User: I have a 64-residue minibinder aimed at a histidine kinase from Phascolarctobacterium, and I want to learn which changes suit this target.
Target sequence (possibly one domain of the protein): MRELSLHILDLAQNSIEAGAHNVIIEINENENGFFVFRISDDGHGMSEEMVQKIRDPFVTTRTTRKVGMGIPFMDMVTKQCGGHLLIQSRKGKGTVVEAAFAKDNIDRPPLGDIVSSIKVLLVGTPYLELKFIYKIGTSGFDIDTRVIRSLLGDEADFTRPEVYTWFEEYLKQEISQLRCEQEV
Starting binder sequence: SRRARLRRDFFELFRKIRGDDDDDDDEFDEETEELIERLVEFFEENGVSERFAMGLFSLLLRLA

The predicted pose of the binder on its target:
């Protein structure tokens, strides 16, 4: 079973296909006993009818392939892990996908290399504005490409090794620091 | 204060990355002081952590 970081990347690609220019990816390793991730976008959004259709594995492969890629699988895995998949969408307003897993469920895939997934997303979609939020309980950090671009201007090119290497190392350091702060 | 600490740390980082061994440690030209004051204000207005501010400033100095 693939690690969650790759599924998060696939789900974020749904946001790109929906025409999003702004995406928020949030991960909380312990939100009231749940591992939770959320992907929010400003894409074209979906009607309530379409939201119901993309959850149905027998309908999605024929009618909603590009919009709901990976949704039926994630719906199944979250339920198997004692959690849920929630989709909030409104046509013209964008979409929020929330996946929750009981924190210590043995069947939950590991998160994996989330830093690499975030880098691949930014390198592959140079125009994207991304806010990445990483938490454990109420502690956490965030990083916002809008702030980076505001300071660096034209130098904020995530395809440049100097930029994406700094970005990768910053995320790794912050996640590592956050996890160390949780140890007793 | 947090602003004063960030300002001091920015000057120290600037000296480390752009400084010459022959430079007087206490002297910065007016252009550099103005840049650092604008940067301190920018990071405070955006509400970012000191670690993020220091890291991004370091990247800016190495790219330029």
How does the starting design sit?

Reply: It lays its second and third helices against the target. Everything here, poses and binding effects alike, is computed; none of it is a laboratory measurement. From binder helix 2, Leu39, Phe42, Phe43 and Asn46 contact the target's Val147, Ser150 and Leu151. From helix 3, Phe52, Leu56, Leu59 and Leu60 cover a greasy patch that includes target Ile143, Ile148, Leu152 and Trp166. At the edges, binder Arg51 forms a salt bridge with target Glu174, the backbone of Gly55 hydrogen-bonds to Trp166, and Leu63 lies against Glu155 and Glu162. This design is the first incumbent, and each variant is compared with the incumbent of its moment.

User: Start with Phe42Leu in helix 2, plus Leu59Ile and Leu63Tyr in helix 3. What happens?

Reply: This variant is a poorer predicted binder, so the incumbent stays. Phe42 touches target Val147, Ser150 and Leu151, while Leu42 keeps only a faint contact with Leu151. Ile59 holds Leu152 and Trp166 and adds Val163; Tyr63 keeps Glu162 but loses Glu155. The smaller side chain at 42 probably costs contact, though the three substitutions can't be separated.

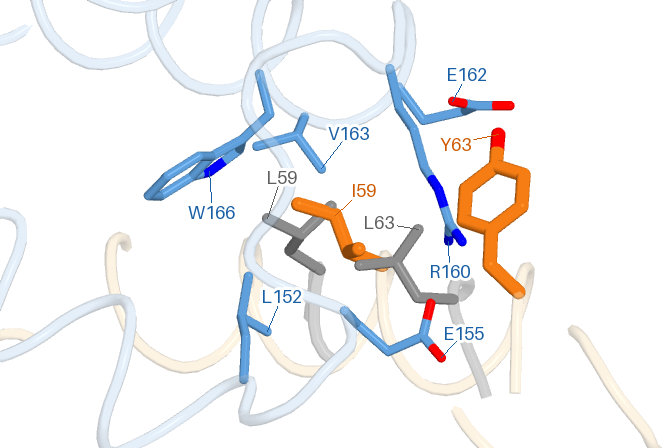
Leu59Ile and Leu63Tyr, with the old side chains gray, the new ones orange and target residues including Leu152, Glu162 and Trp166 blue. In every panel, a dashed line is a polar contact in that particular model; some don't hold up in repeat predictions, and the text doesn't count them.

User: And Leu56Tyr with Leu60Ile, both in helix 3?

Reply: Predicted affinity decreases sharply, and the incumbent is kept. Leu56 contacts target Ile148, Leu151, Leu152 and Trp166, and Leu60 contacts Leu151 and Leu152. With both replaced, the model no longer settles on a trustworthy placement, so there are no new contacts to read. A polar hydroxyl among greasy neighbors may be part of the problem.

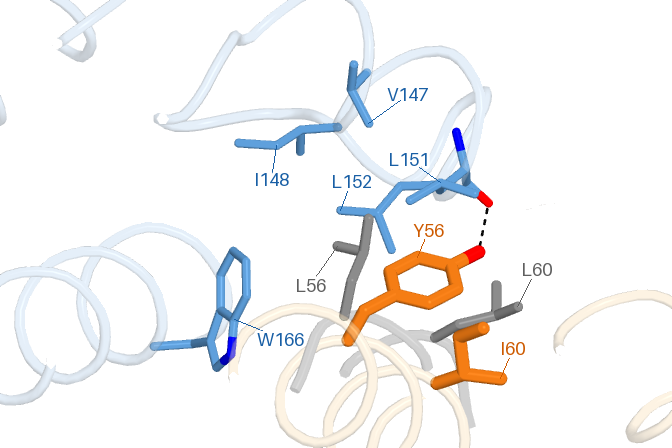
Leu56Tyr and Leu60Ile near target Ile148, Leu151, Leu152 and Trp166.

User: Suppose helix 3 takes Phe52Gln and Leu60Tyr instead.

Reply: That pair is predicted to improve binding and becomes the incumbent. Phe52 lies against target Ile143, Val147, Ile148, Trp166 and Tyr170. Gln52 touches only Ile143 and Tyr170, but its side chain hydrogen-bonds to Tyr170 and to the backbone of Asp142. Tyr60 keeps Leu151 and Leu152. The likely gain is polar bonding in place of some greasy contact, though Tyr60 may contribute too.

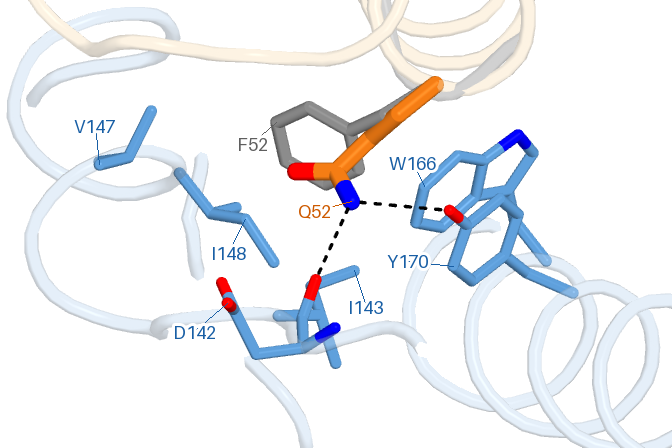
Phe52Gln beside target Asp142, Ile143 and Tyr170.

User: What if Gln52Phe reverses that change, alongside Leu59Lys one turn or so further along?

Reply: Binding is predicted to weaken greatly, and both substitutions are dropped. The hydrogen bonds of Gln52 are given up, and Leu59, which sits on target Leu152 and Trp166, becomes charged. No reliable pose emerges. Since the starting design docks confidently with Phe52, the lysine in a greasy spot is the likelier disruption, but the pair is untested separately.

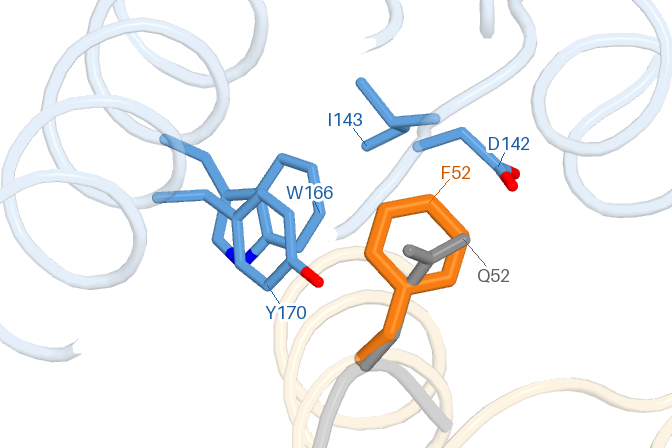
Gln52Phe, with the variant laid onto the earlier design's pose, near target Asp142, Ile143, Trp166 and Tyr170.

User: Next, Leu56Gln and Leu63Phe, again in helix 3?

Reply: This is a far poorer predicted binder, and the incumbent is unchanged. In it, Leu56 covers target Ile148 and Trp166, while Leu63 rests on Glu155 and Glu162. The variant has no dependable pose. Gln56 puts a polar group where a greasy one sits, a plausible cause, but Phe63 can't be cleared of blame.

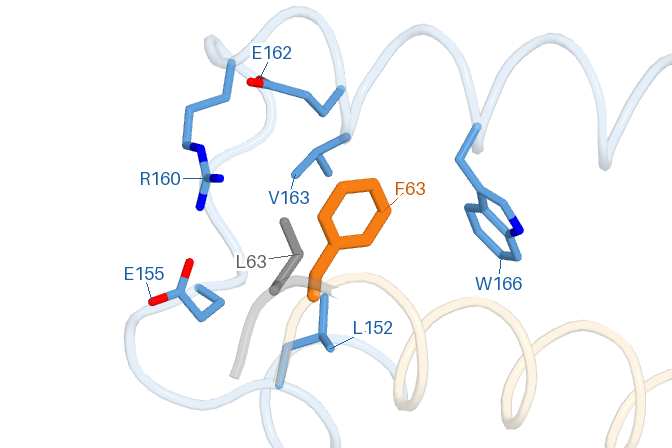
Leu63Phe near target Leu152, Glu155, Glu162 and Trp166.

User: How about Phe43Leu in helix 2 with Arg51Gln and Leu56Met in helix 3?

Reply: The combination is predicted to impair binding badly, so it isn't carried forward. Leu43 loses the contact Phe43 makes with target Leu151. Gln51 hydrogen-bonds to Glu174 and Gln177 but can't replace arginine's salt bridge with Glu174. Met56 actually touches more of the target, adding Val147 and Leu151 to Ile148 and Trp166. Losing the charge pairing is one plausible cost.

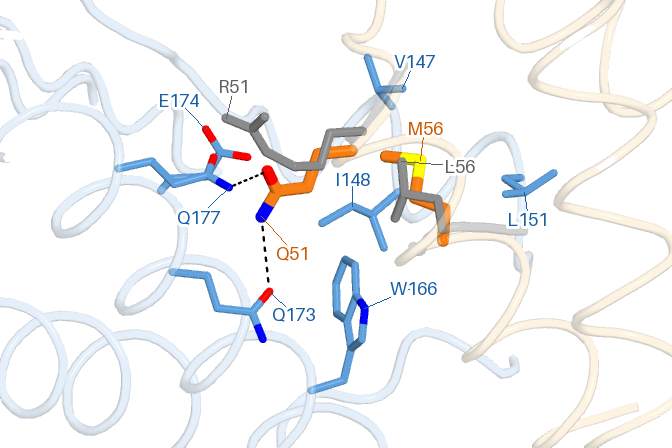
Arg51Gln and Leu56Met near target Ile148, Trp166, Glu174 and Gln177.

User: Would Leu56Trp and Leu59Val fill the helix 3 surface better?

Reply: Predicted affinity drops by a wide margin, and the incumbent holds. Trp56 reaches target Ile143, Ile148, Leu151, Trp166 and Tyr170, and its backbone hydrogen-bonds to Trp166. Yet the whole binder shifts: Val59 trades Leu152 for Glu169, Tyr170 and Gln173, and binder Phe42 loses Val147 and Ser150. Trp56's bulk may force the move, so more contact at one position needn't mean a better fit overall.

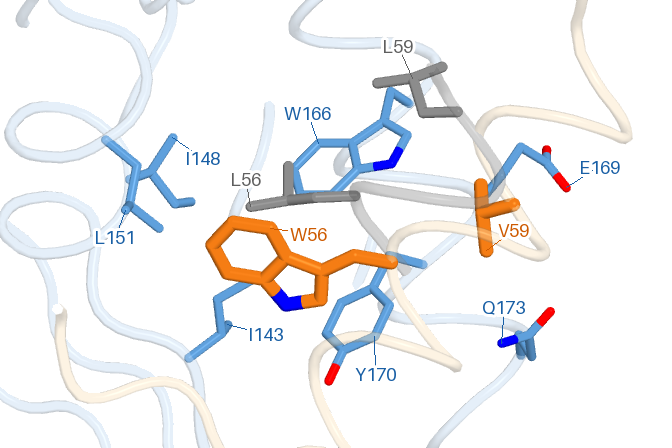
Leu56Trp and Leu59Val, with the old binder laid onto the new pose, near target Ile143, Trp166, Glu169 and Tyr170.

User: Then Asn46Asp in helix 2, with Tyr60Leu and Leu63Met in helix 3?

Reply: Much weaker binding is predicted, and none of the three is kept. Asp46 all but loses the contact Asn46 has with target Val147. Leu60 keeps Leu152 but gives up Leu151, which Tyr60 also touches. Met63 holds Glu155 and swaps Glu162 for Leu152 and Val163. A negative charge beside a greasy valine is an unpromising match, though the large drop can't be assigned to it alone.

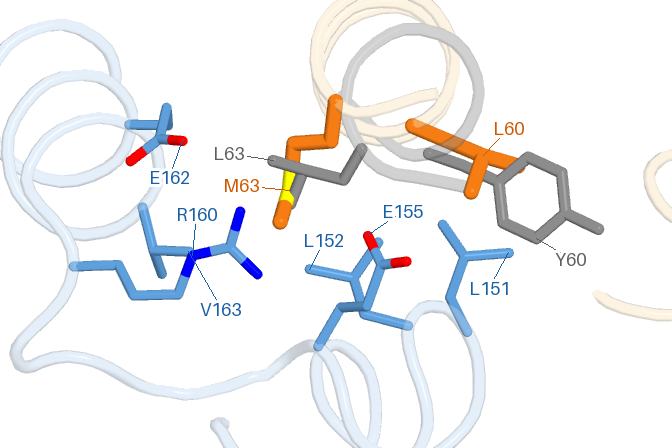
Tyr60Leu and Leu63Met near target Leu151, Leu152, Glu155 and Val163.

User: Now Leu39Val in helix 2 and Tyr60Trp in helix 3.

Reply: This one is predicted to weaken binding, and the incumbent remains. Position 39 has only a slight contact with target Leu151 before and after. Trp60 touches the same Leu151 and Leu152 as Tyr60. The contacts therefore don't explain the loss.

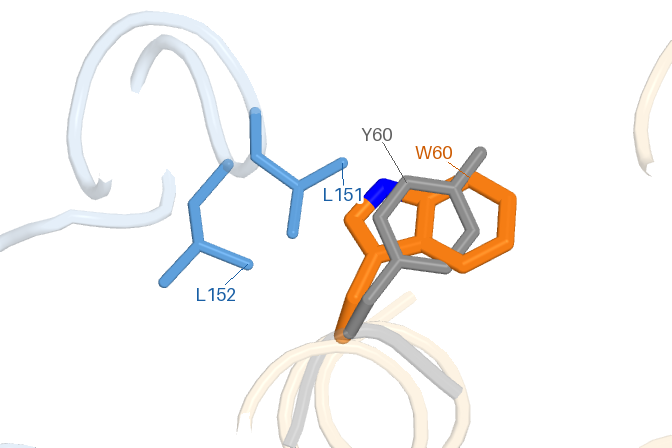
Tyr60Trp beside target Leu151 and Leu152.

User: What do Asp21Gln and Val48Thr, both in loops, do together with Gly55Ser in helix 3?

Reply: Together they make a better predicted binder, and all three are carried forward. Residue 21 has no lasting target contact in either version, and residue 48 only grazes Val147 in both. At 55, the backbone hydrogen bond to target Trp166 survives, while serine adds a side-chain hydrogen bond to Trp166 and contact with Trp166 and Tyr170. Ser55 is the likeliest source of the gain, but it isn't tested alone.

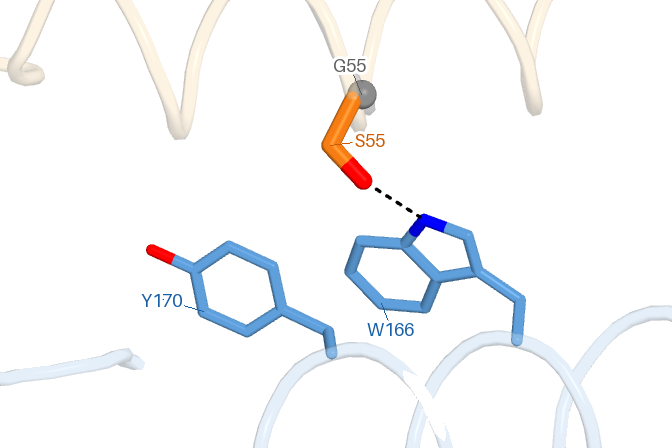
Gly55Ser beside target Trp166 and Tyr170.

User: Against that design, try Phe43Gln in helix 2 with Arg51Phe and Leu56Met in helix 3.

Reply: Predicted affinity decreases, so the incumbent is retained. Gln43 loses Phe43's contact with target Leu151. Phe51 touches Tyr170, Gln173 and Glu174 but has no charge to pair with Glu174. Met56 exchanges Leu151 for Ile143, Val147 and Ile148 while keeping Trp166. The missing salt bridge is a reasonable suspect, as is the lost greasy contact at 43.

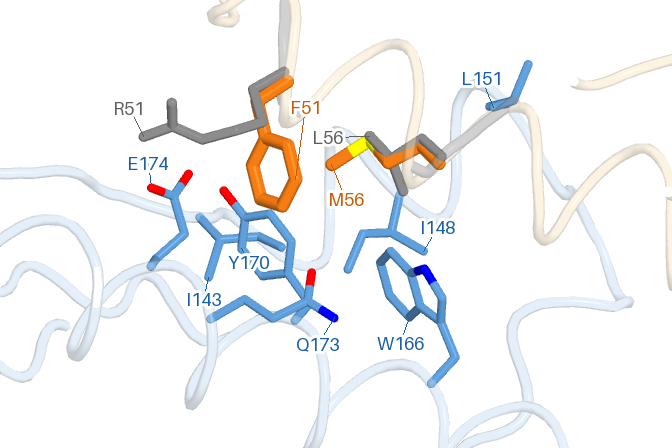
Arg51Phe and Leu56Met near target Ile143, Trp166, Tyr170 and Glu174.

User: And three neighbors in helix 3: Arg51Asn, Gln52Tyr and Leu56Val?

Reply: Binding is predicted to suffer heavily, and the substitutions are discarded. Asn51 keeps a hydrogen bond to target Glu174 but not the salt bridge. Tyr52 gains Val147, Ile148 and Trp166 and hydrogen-bonds to the backbone of Asp144, but no longer to that of Asp142. Val56 keeps Trp166 and drops Leu151. The lost charge at 51 and smaller side chain at 56 may outweigh what Tyr52 adds.

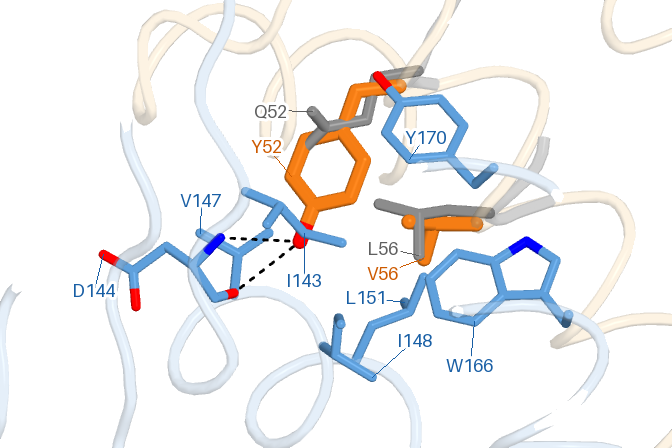
Gln52Tyr and Leu56Val near target Ile143, Asp144, Leu151 and Trp166.

User: Does tyrosine work at two places at once, Phe42Tyr in helix 2 and Arg51Tyr in helix 3?

Reply: It gives a poorer predicted binder, and the incumbent stands. Tyr42 only grazes target Val147 and Ser150 and loses Leu151. Tyr51 lies against Tyr170, Gln173 and Glu174, without arginine's salt bridge to Glu174. An uncharged ring is probably a weak substitute for arginine beside this acid, but the change at 42 may matter as well.

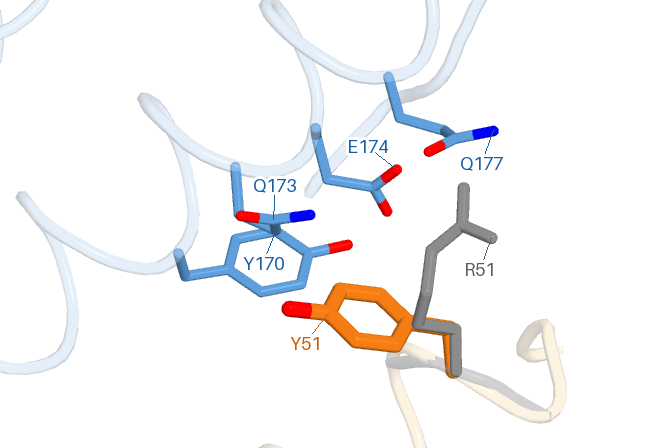
Arg51Tyr near target Tyr170, Gln173, Glu174 and Gln177.

User: Take Phe42Asn and Asn46Tyr in helix 2, with Leu63His near the end of helix 3.

Reply: That is predicted to impair binding strongly, and nothing is carried over. Asn42 loses all steady contact with the target, where Phe42 covers Val147, Ser150 and Leu151. Tyr46 still meets Val147, and His63 retains Glu162 but not Leu152 or Glu155. Swapping a large greasy ring for a small polar group at 42 is the clearest apparent cost, although the others aren't ruled out.

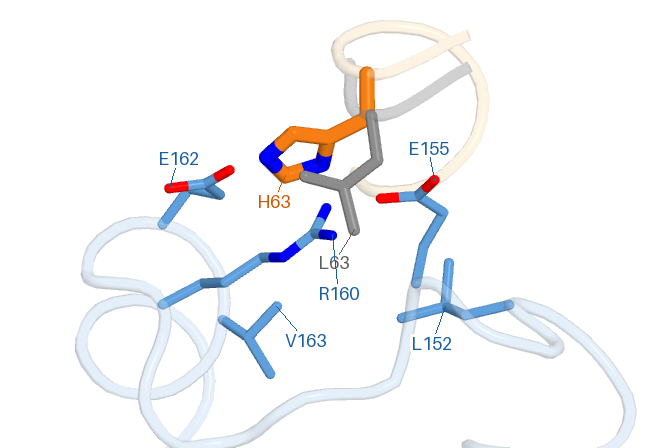
Leu63His near target Leu152, Glu155 and Glu162.

User: What about Asp9Asn in helix 1, with Leu39Lys and Asn46Trp in helix 2?

Reply: The trio is predicted to strengthen binding and becomes the incumbent. Residue 9 has no steady target contact before or after. Lys39 lies against target Leu151, which Leu39 only grazes. Trp46 extends Asn46's contact with Val147 to Arg146 and Ser150. The larger aromatic surface at 46 is a likely contributor, but the share of each substitution is unknown.

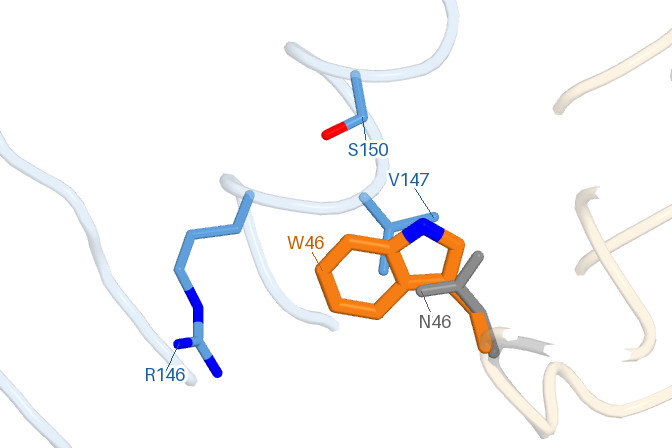
Asn46Trp beside target Arg146, Val147 and Ser150.

User: On that design, consider Leu56Arg, Leu59Met and Leu63Val along helix 3.

Reply: The prediction is a much poorer binder, so the incumbent is untouched. Its Leu56 covers target Leu151 and Trp166, Leu59 covers Leu152 and Trp166, and Leu63 meets Glu155 and Glu162. The variant has no convincing pose. Arg56 places a charge among greasy residues, a likely problem, though all three positions change together.

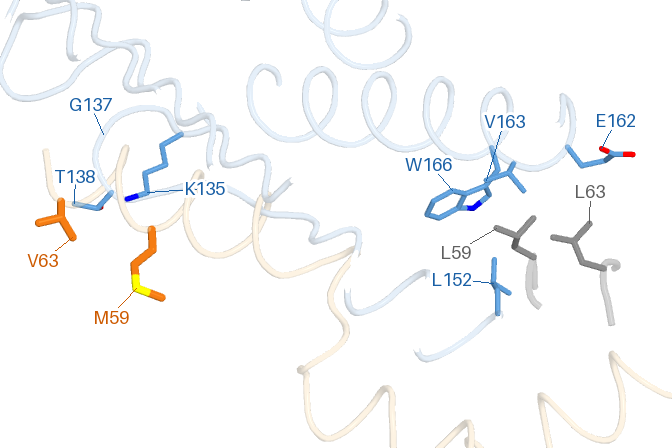
Leu59Met and Leu63Val, with the variant laid onto the earlier design's pose, near target Leu152, Glu162, Val163 and Trp166.

User: Val40Ile in helix 2 and Met54Thr in helix 3 seem to be away from the target. Do they matter?

Reply: Predicted affinity is essentially unchanged, and the incumbent is kept. Neither position has a steady target contact before or after, which fits the flat result.

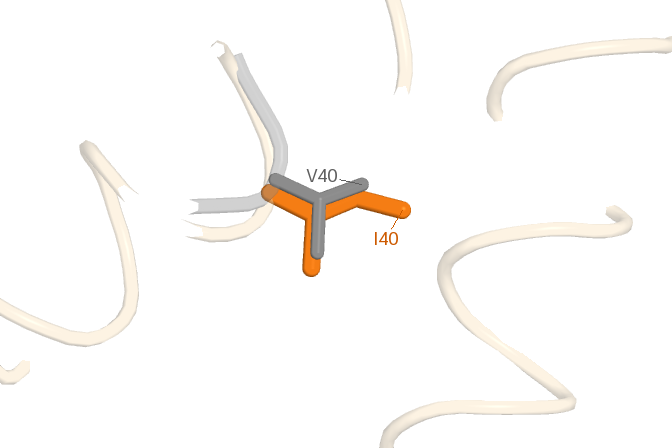
Val40Ile, with no target residue close enough to be drawn.

User: Finally, Thr48Tyr in the loop and Leu56Phe in helix 3?

Reply: Binding is predicted to weaken severely, and the pair is rejected. Tyr48 turns a faint touch on target Val147 into fuller contact, with hydrogen bonds to Asp142 and the backbone of Asp144. Phe56 swaps Leu151 for Ile143, Ile148 and Tyr170 and keeps Trp166. Elsewhere, Gln52 loses its bond to Asp142's backbone, and Ser55 loses its side-chain bond to Trp166. Those losses may contribute, but the contacts don't fully explain so large a drop.

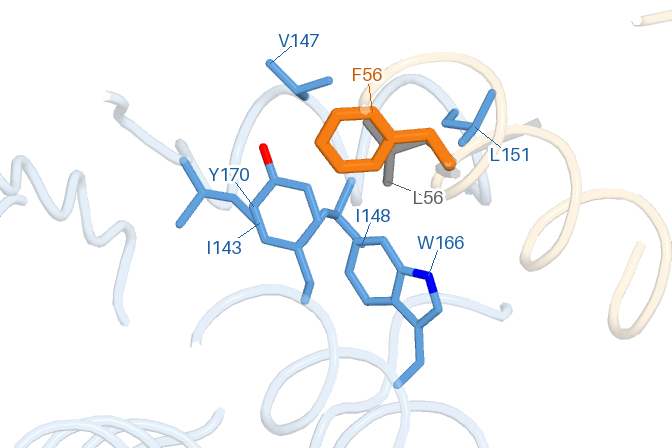
Leu56Phe near target Ile143, Ile148, Leu151, Trp166 and Tyr170.

User: So which design ends up best?

Reply: It's the one carrying Asp9Asn, Asp21Gln, Leu39Lys, Asn46Trp, Val48Thr, Phe52Gln, Gly55Ser and Leu60Tyr. It is a far better predicted binder than the starting design, with a confident modelled interface.
Final binder sequence: SRRARLRRNFFELFRKIRGDQDDDDDEFDEETEELIERKVEFFEEWGTSERQAMSLFSLYLRLA

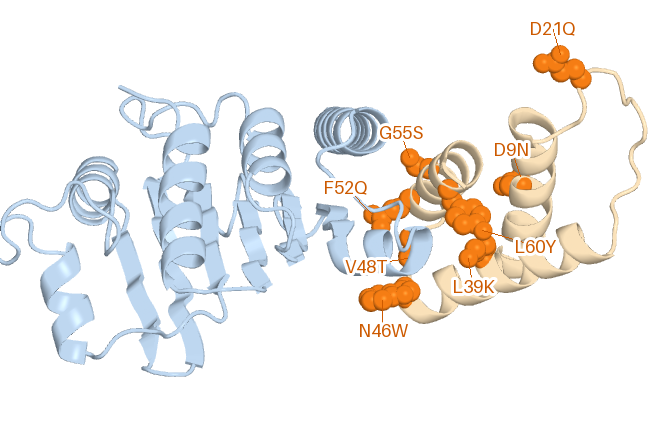
The whole final complex, with the target pale blue, the binder pale orange and the side chains that differ from the start as orange spheres.

User: What does this target want from a binder?

Reply: The predictions favor a greasy core with well-placed polar contacts around it. Binder Leu56 and Leu59 serve the patch around target Leu151, Leu152 and Trp166. Every replacement tried at either position falls in a losing variant, including ones that gain contacts, so leucine is the safer choice, though none is tested alone. Phe42 and Phe43 also look worth keeping, since their replacements lose contact with the target. Leu63 is best left alone too, with less certainty about why.

Arg51 should keep its positive charge opposite target Glu174: Gln, Asn, Phe and Tyr all appear in losing variants. Gln52 and Ser55 favor side chains that can hydrogen-bond, near Asp142 and Tyr170 for the first and Trp166 for the second. A broad aromatic at 46 suits Val147 and its neighbors, with Trp in a winning variant while Tyr and Asp appear in losing ones. Tyr60 and Lys39 also come with gains, but their own effects remain unresolved.

The main things to avoid are charge or added polarity in the greasy core, loss of the Arg51 salt bridge, and judging a substitution by its number of contacts alone.